Changes to an antibody Fv designed against UPF0251 protein SANA_04950

The target is UPF0251 protein SANA_04950 from Bacillota, possibly a single domain of it.

Target sequence: MPRPRKHRRIGQGPRFGAFGPDGHPDVENVILQLEEMESLRLMDLEHLDQQACAERMGISRTTFQRIYKIARQKVAESIIEGKRLLIEEACSCPQCQEKRNKSTRL

Starting Fv, numbered sequentially along each chain: VH: QVQLQESGPGLVKPSQTLSLTCTVSAYSNFDEYAWNWIRQHPGKGLEWIGYINSDGKARYNPSLKSRVTISRDTSKNQFSLKLSSVTAADTAVYYCARYDENYGLASWGQGTTLTVSS VL: DIQMTQSPSSLSASVGDRVTITCRASQNLYMELAWYQQKPGKVPKPLIYSVSRLESGVPSRFSGSGSGTDFTLTISSLQPEDVATYFCHQTVDKHFTFGAGTKLELK

Predicted structure:
Amino acid sequence: MPRPRKHRRIGQGPRFGAFGPDGHPDVENVILQLEEMESLRLMDLEHLDQQACAERMGISRTTFQRIYKIARQKVAESIIEGKRLLIEEACSCPQCQEKRNKSTRL
Amino acid sequence: QVQLQESGPGLVKPSQTLSLTCTVSAYSNFDEYAWNWIRQHPGKGLEWIGYINSDGKARYNPSLKSRVTISRDTSKNQFSLKLSSVTAADTAVYYCARYDENYGLASWGQGTTLTVSS
Amino acid sequence: DIQMTQSPSSLSASVGDRVTITCRASQNLYMELAWYQQKPGKVPKPLIYSVSRLESGVPSRFSGSGSGTDFTLTISSLQPEDVATYFCHQTVDKHFTFGAGTKLELK
Repeated sequence: MPRPRKHRRIGQGPRFGAFGPDGHPDVENVILQLEEMESLRLMDLEHLDQQACAERMGISRTTFQRIYKIARQKVAESIIEGKRLLIEEACSCPQCQEKRNKSTRL
Repeated sequence: QVQLQESGPGLVKPSQTLSLTCTVSAYSNFDEYAWNWIRQHPGKGLEWIGYINSDGKARYNPSLKSRVTISRDTSKNQFSLKLSSVTAADTAVYYCARYDENYGLASWGQGTTLTVSS
Repeated sequence: DIQMTQSPSSLSASVGDRVTITCRASQNLYMELAWYQQKPGKVPKPLIYSVSRLESGVPSRFSGSGSGTDFTLTISSLQPEDVATYFCHQTVDKHFTFGAGTKLELK
């Protein structure tokens, strides 16, 4: 990988860690990464254009588009298929990113 | 503001079936929540027994699954615990509690003591 | 099932001390970690939800932190009314699990 990985910046963390029906704690989980949640906030709540969103997050516009697409797909999956949306708080420090890189051998 | 209250016999003989009922306050959206039983042995920590979900399907602590049944009566805003073949080891305070997706086990009953005495 | 390990199992501290209680899970809990306070002879009371969010009416000397599998409850300046057993609790898996508890006493 010759291109260096950009450090993502994320605004305020979520108020709640899970979204789903109160009566169904036993459904499958959909994991929403913090950067995926942030992409939704910047685009759909703050109504920034994609370039401004990418700049706020410290990433390329192309990377932002991929994150945002995945985020919308996860929200749709949780709503349509009745799954529980769990927010994963991603640490952005170098040690946390190195640990994530080791664990993502899929 | 939801209120929960446990009721039961207080004393049960070994080998019998323990039966407890939790009554939930009106206007609780009873059908929209998962309802839990938790117990606490004397001087010990909390043990999750199980819950019944809004479809009426129950999930149980694997260590108790063979002996436990949780059921509900939505017309009475009640849910119940049956624990079969009790021994002295089932002596505990039994709590009912409502699961809230955002806040966890946010509302608890006061607890009812059950003694298994031979 | 998700195993929950609390440490220490008991602890004594003086009024004004900073107290730290830890909870370690056998797998990622995301933000689905809560803390409960049980004073002697009383029912457990919700203290913290979503790792770090204080329940209504909980004093600001209480705080929660952590991520992944490692979580901490902190009391910045211990008060006499904080004598209790503290439990962590996870709701990630369909089989909920409590930690064994940490009993906090005054010196």

Every structure and binding outcome described here is computed, not measured.

Step 1. Heavy-chain E101Q, in CDR-H3, is computed to be favorable. The glutamate lies against target A18, F19, G20, D22 and R84, forming a salt bridge with R84. Glutamine hydrogen-bonds to R84 instead and keeps the backbone bond to D22, but loses A18 and F19. Light-chain E32 also loses its R84 salt bridge and A18 contact. Removing a negative charge beside target D22 may outweigh these losses. This design becomes the parent.

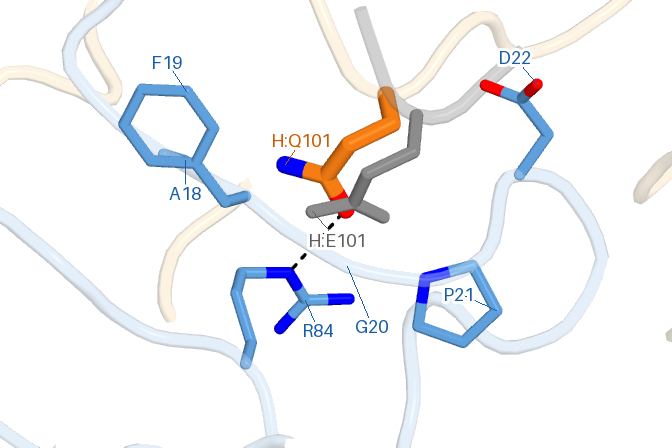
Heavy-chain E101Q, with the old side chain in gray, the new one in orange, and target A18 through D22 and R84 in blue. These views use one predicted model apiece and draw its polar contacts as dashes; the text goes by what most predictions agree on, which may be fewer bonds.

Step 2. Heavy-chain S54D+N102F with light-chain V51L is predicted to be severely damaging. In the parent, heavy-chain S54 hydrogen-bonds to target G23 and H24, heavy-chain N102 rests on target F16, and light-chain V51 makes no consistent contact. The variant yields no reliable binding geometry, so there are no new contacts to identify the cause. The parent stays.

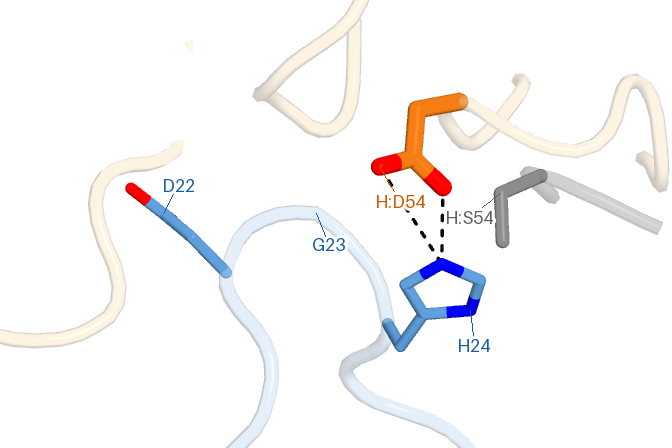
Heavy-chain S54D with target D22, G23 and H24.

Step 3. With light-chain E32L, in CDR-L1, the Fv is predicted to bind more tightly. The glutamate, now without its salt bridge, touches only target L86, while leucine meets both A18 and L86. A nonpolar side chain probably suits this hydrophobic patch better than an unpaired charge. Heavy-chain Q101 and N102 gain hydrogen bonds to the target backbone at G20 and G17, respectively, although light-chain Y49 leaves target F16. The change is carried forward.

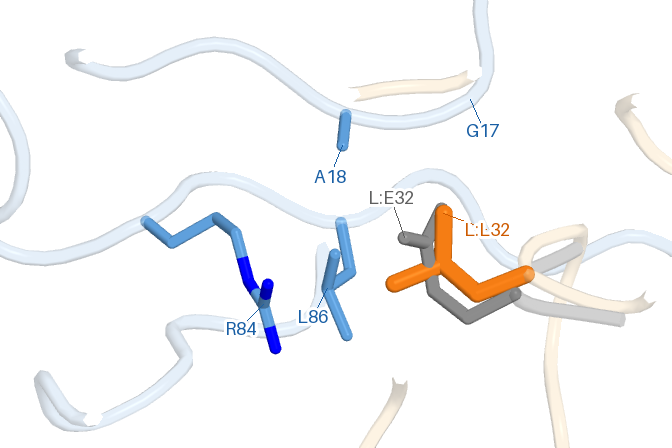
Light-chain E32L with target G17, A18, R84 and L86.

Step 4. Heavy-chain E32K+D100Y+N102F is computed to be unfavorable. K32 loses the backbone hydrogen bond to target G23, while Y100 sits more closely against target D22. F102 still contacts target F16 but gives up A18 and the asparagine's bonds to the G17 and A18 backbone. Heavy-chain Y99 also loses its bond to target R84. The lost hydrogen bonds may explain the decline, but no single change can be blamed. The parent is kept.

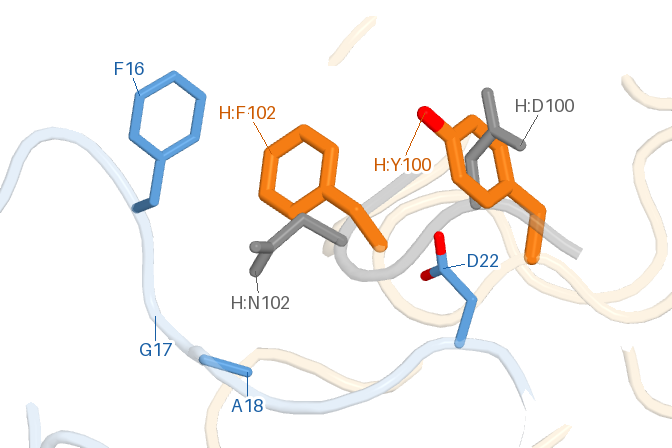
Heavy-chain N102F+D100Y with target F16, G17, A18 and D22.

Step 5. Heavy-chain R59A, in CDR-H2, is predicted to be tolerated. Arginine forms a salt bridge with target D26, whereas alanine makes no lasting contact. The ion pair seems to add little, perhaps because water competes for both charges. With no gain, the parent retains R59.

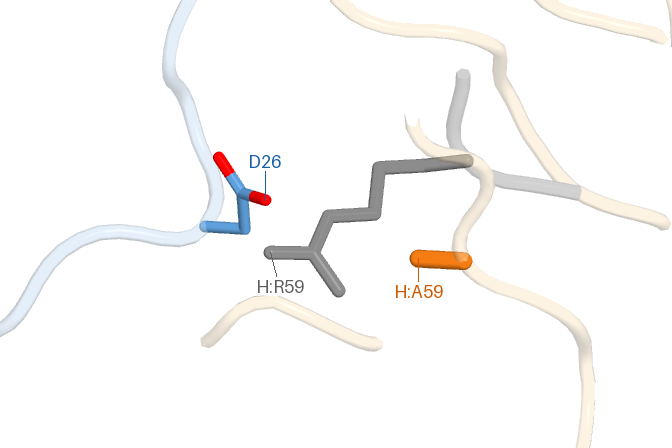
Heavy-chain R59A with target D26.

Step 6. Heavy-chain Y99F, in CDR-H3, is computed to be neutral. Tyrosine lies against target D22 and P25 and hydrogen-bonds to R84, while phenylalanine keeps only P25. Heavy-chain Q101 rearranges its contacts and picks up a bond to R84, which may compensate. The hydroxyl appears dispensable here, and the parent is unchanged.

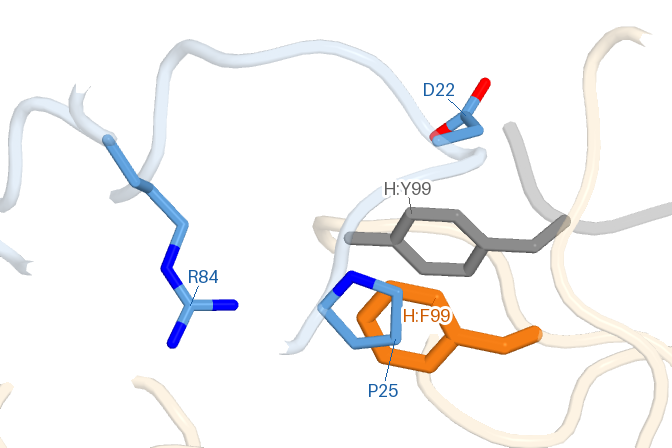
Heavy-chain Y99F with target D22, P25 and R84.

Step 7. Heavy-chain Y99A is predicted to bind far more weakly. Alanine holds none of the tyrosine's contacts, and the binding geometry shifts. Heavy-chain Q101 loses target A18 and its bond to G20, and heavy-chain N102 loses target F16. Since phenylalanine is tolerated, the ring against target P25 probably helps seat CDR-H3. Y99 stays.

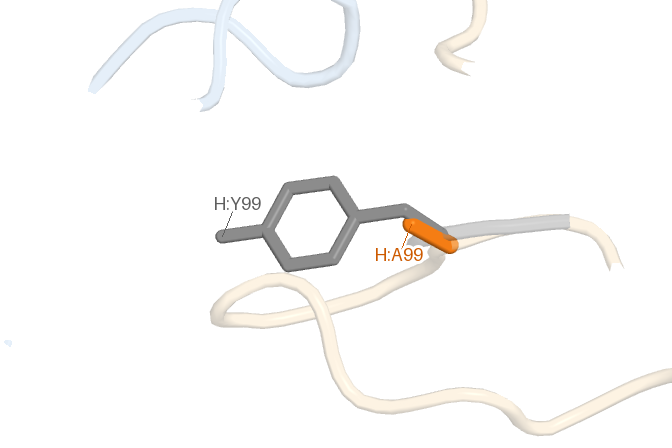
Heavy-chain Y99A, with the old binder overlaid on the new pose and no target residue near enough to draw.

Step 8. Light-chain Y30H, in CDR-L1, leaves predicted binding about the same. Both rings cover target I31 and L86, and histidine replaces the tyrosine's packing against E88 with a hydrogen bond. Heavy-chain Y99 loses its bond to target R84. Either ring seems adequate for this patch, and the parent keeps Y30.

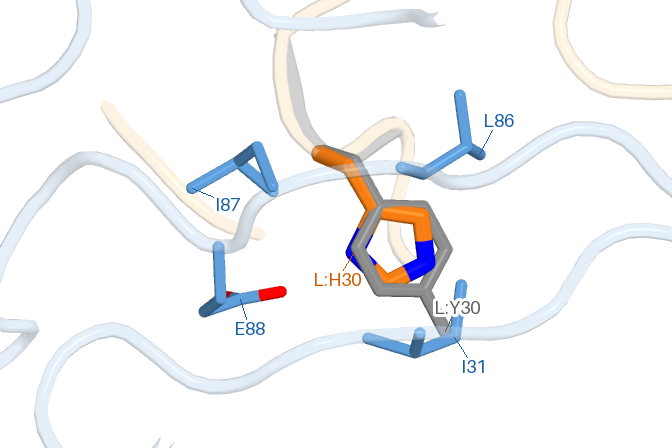
Light-chain Y30H with target I31, L86, I87 and E88, the old binder overlaid on the new pose.

Step 9. Heavy-chain A34L, in CDR-H1, is computed to be strongly unfavorable. Leucine touches target G23 and P25 as alanine does, but heavy-chain N53 loses its hydrogen bond to target D26, and heavy-chain S54 loses its packing and backbone-to-backbone bond with G23. A new bond from heavy-chain D55 to target H24 does not compensate. The extra bulk probably pries the target loop away from CDR-H2, and the change is dropped.

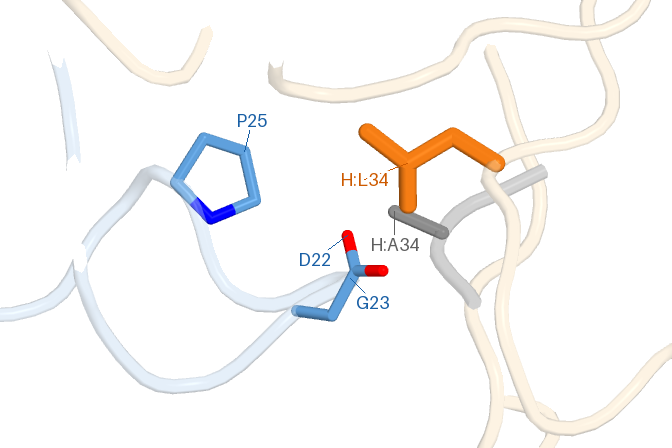
Heavy-chain A34L with target D22, G23 and P25.

Step 10. Heavy-chain Y51N+D100H+Y103L is predicted to be very damaging. Y51 covers target P25 and D26, whereas N51 only grazes P25. Position 100 remains marginal to target D22, and L103 loses the tyrosine's contact with target F16. Light-chain V92 also loses its backbone bond to target N29. Removing the aromatic rings is a plausible cause, though the changes cannot be separated. The parent stands.

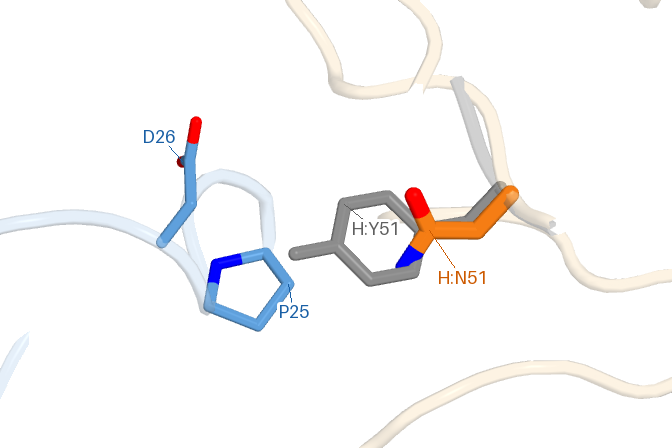
Heavy-chain Y51N with target P25 and D26.

Step 11. Heavy-chain Q101N is predicted to be tolerated. The shorter amide keeps the hydrogen bond to the target G20 backbone and still touches D22, but loses A18, R84 and the backbone bond to D22. The contacts do not explain why this costs so little. Q101 remains in the parent.

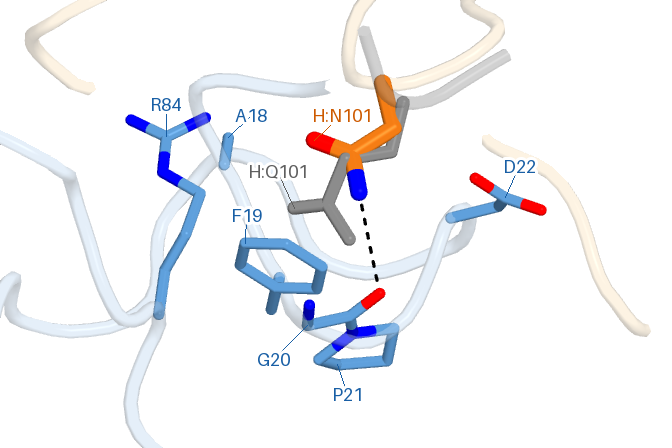
Heavy-chain Q101N with target A18 through D22 and R84.

Step 12. Heavy-chain Y33H+S54A+Q101I is predicted to be advantageous. H33 only brushes target D22, which the tyrosine packs against. A54 gives up the serine's side-chain hydrogen bonds but keeps the backbone bond to target G23 and fits against G23 and H24. I101 loses the bond to target G20, adds F19, and retains the glutamine's other contacts. Heavy-chain D100 now sits near the like-charged target D22, and heavy-chain Y103 and light-chain M31 leave target F16. Better nonpolar packing may account for the gain, but no change is isolated. All three enter the parent.

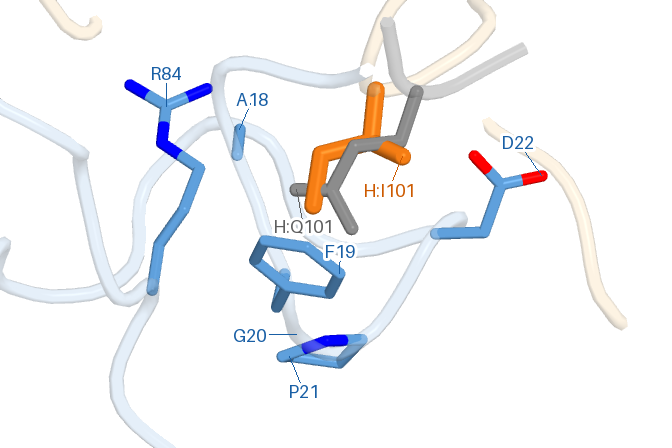
Heavy-chain Q101I with target A18 through D22 and R84.

Step 13. Light-chain F96Y, in CDR-L3, is computed to be unfavorable. Phenylalanine rests against target P25, while tyrosine scarcely reaches it. The added hydroxyl may fit poorly in this nonpolar spot and displace the ring. F96 is retained.

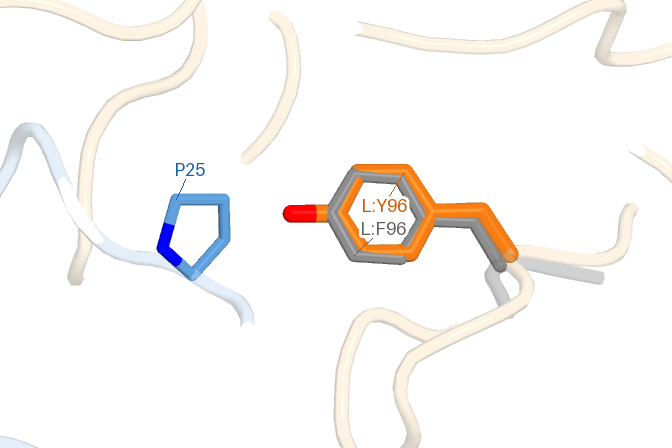
Light-chain F96Y with target P25.

Step 14. With heavy-chain A54H, the Fv is predicted to bind more weakly. Histidine preserves the alanine's contacts with target G23 and H24 and adds a hydrogen bond to H24. Heavy-chain H33 gains packing against target D22, but light-chain V92 loses its backbone bond to target N29. The larger residue may nudge the target, although the local contacts offer no clear explanation. The parent keeps A54.

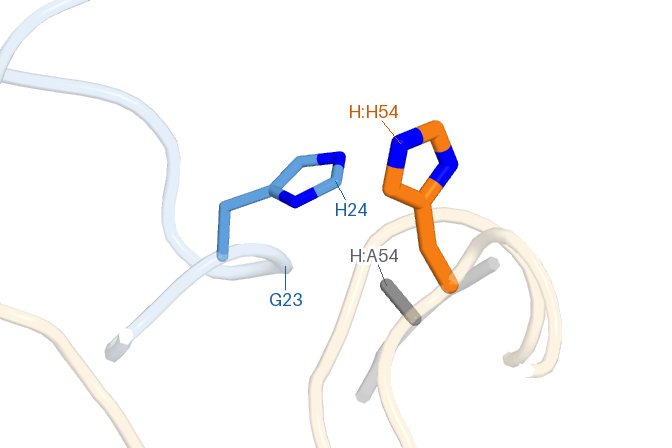
Heavy-chain A54H with target G23 and H24.

Step 15. Heavy-chain N53S, in CDR-H2, is computed to make little difference. Asparagine hydrogen-bonds to target D26, while serine only skims G23 through D26. As with heavy-chain R59A, losing one polar link to D26 seems affordable. The change is not adopted.

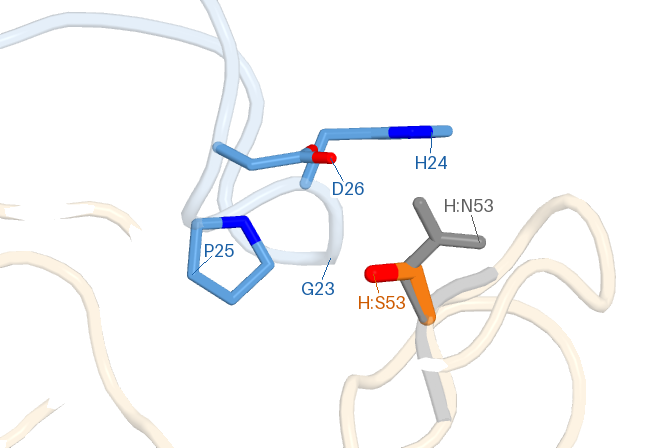
Heavy-chain N53S with target G23 through D26, the old binder overlaid on the new pose.

The best design comes from step 12 and differs from the start by heavy-chain Y33H+S54A+E101I and light-chain E32L. It is predicted to bind much more tightly than the starting Fv, with a confidently modelled interface.

Final sequence: VH: QVQLQESGPGLVKPSQTLSLTCTVSAYSNFDEHAWNWIRQHPGKGLEWIGYINADGKARYNPSLKSRVTISRDTSKNQFSLKLSSVTAADTAVYYCARYDINYGLASWGQGTTLTVSS VL: DIQMTQSPSSLSASVGDRVTITCRASQNLYMLLAWYQQKPGKVPKPLIYSVSRLESGVPSRFSGSGSGTDFTLTISSLQPEDVATYFCHQTVDKHFTFGAGTKLELK

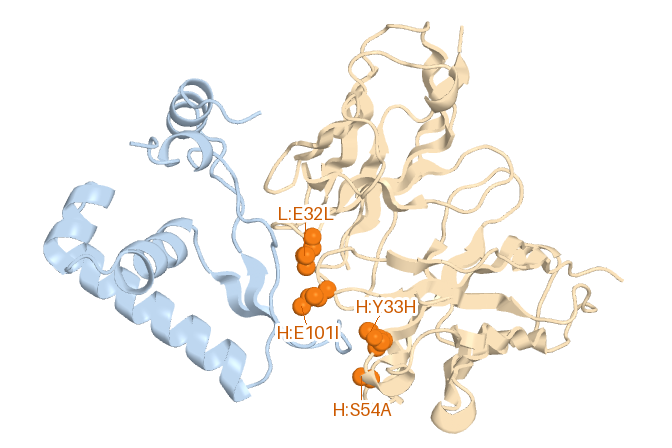
The final complex, with the target in pale blue, the binder in pale orange and the side chains that differ from the start as orange spheres.

The predictions favor a close, largely uncharged fit around the target loop from F16 to D26 and the strand bearing R84 and L86. Target P25 is best served by an aromatic ring at heavy-chain 99, phenylalanine at light-chain 96 and a small alanine at heavy-chain 34. Heavy-chain Y51 also covers it, though that ring is changed only in combination. Heavy-chain 54 appears to suit a small residue that keeps the backbone bond to target G23. Heavy-chain 101 favors a neutral side chain, with isoleucine in the best design, and light-chain 32 favors leucine against target L86. Tyrosine or histidine at light-chain 30 covers target I31 and L86. The best design also keeps hydrogen bonds from heavy-chain N102 to the target G17 and A18 backbone, and from the light-chain T91 and V92 backbone to target R84, with V92 reaching N29 as well.

The predictions argue against extra bulk at heavy-chain 34 or 54, removing the ring at heavy-chain 99, adding a hydroxyl at light-chain 96, and glutamate at heavy-chain 101 or light-chain 32. Individual polar links to target D26 and R84 appear to matter less than a snug fit.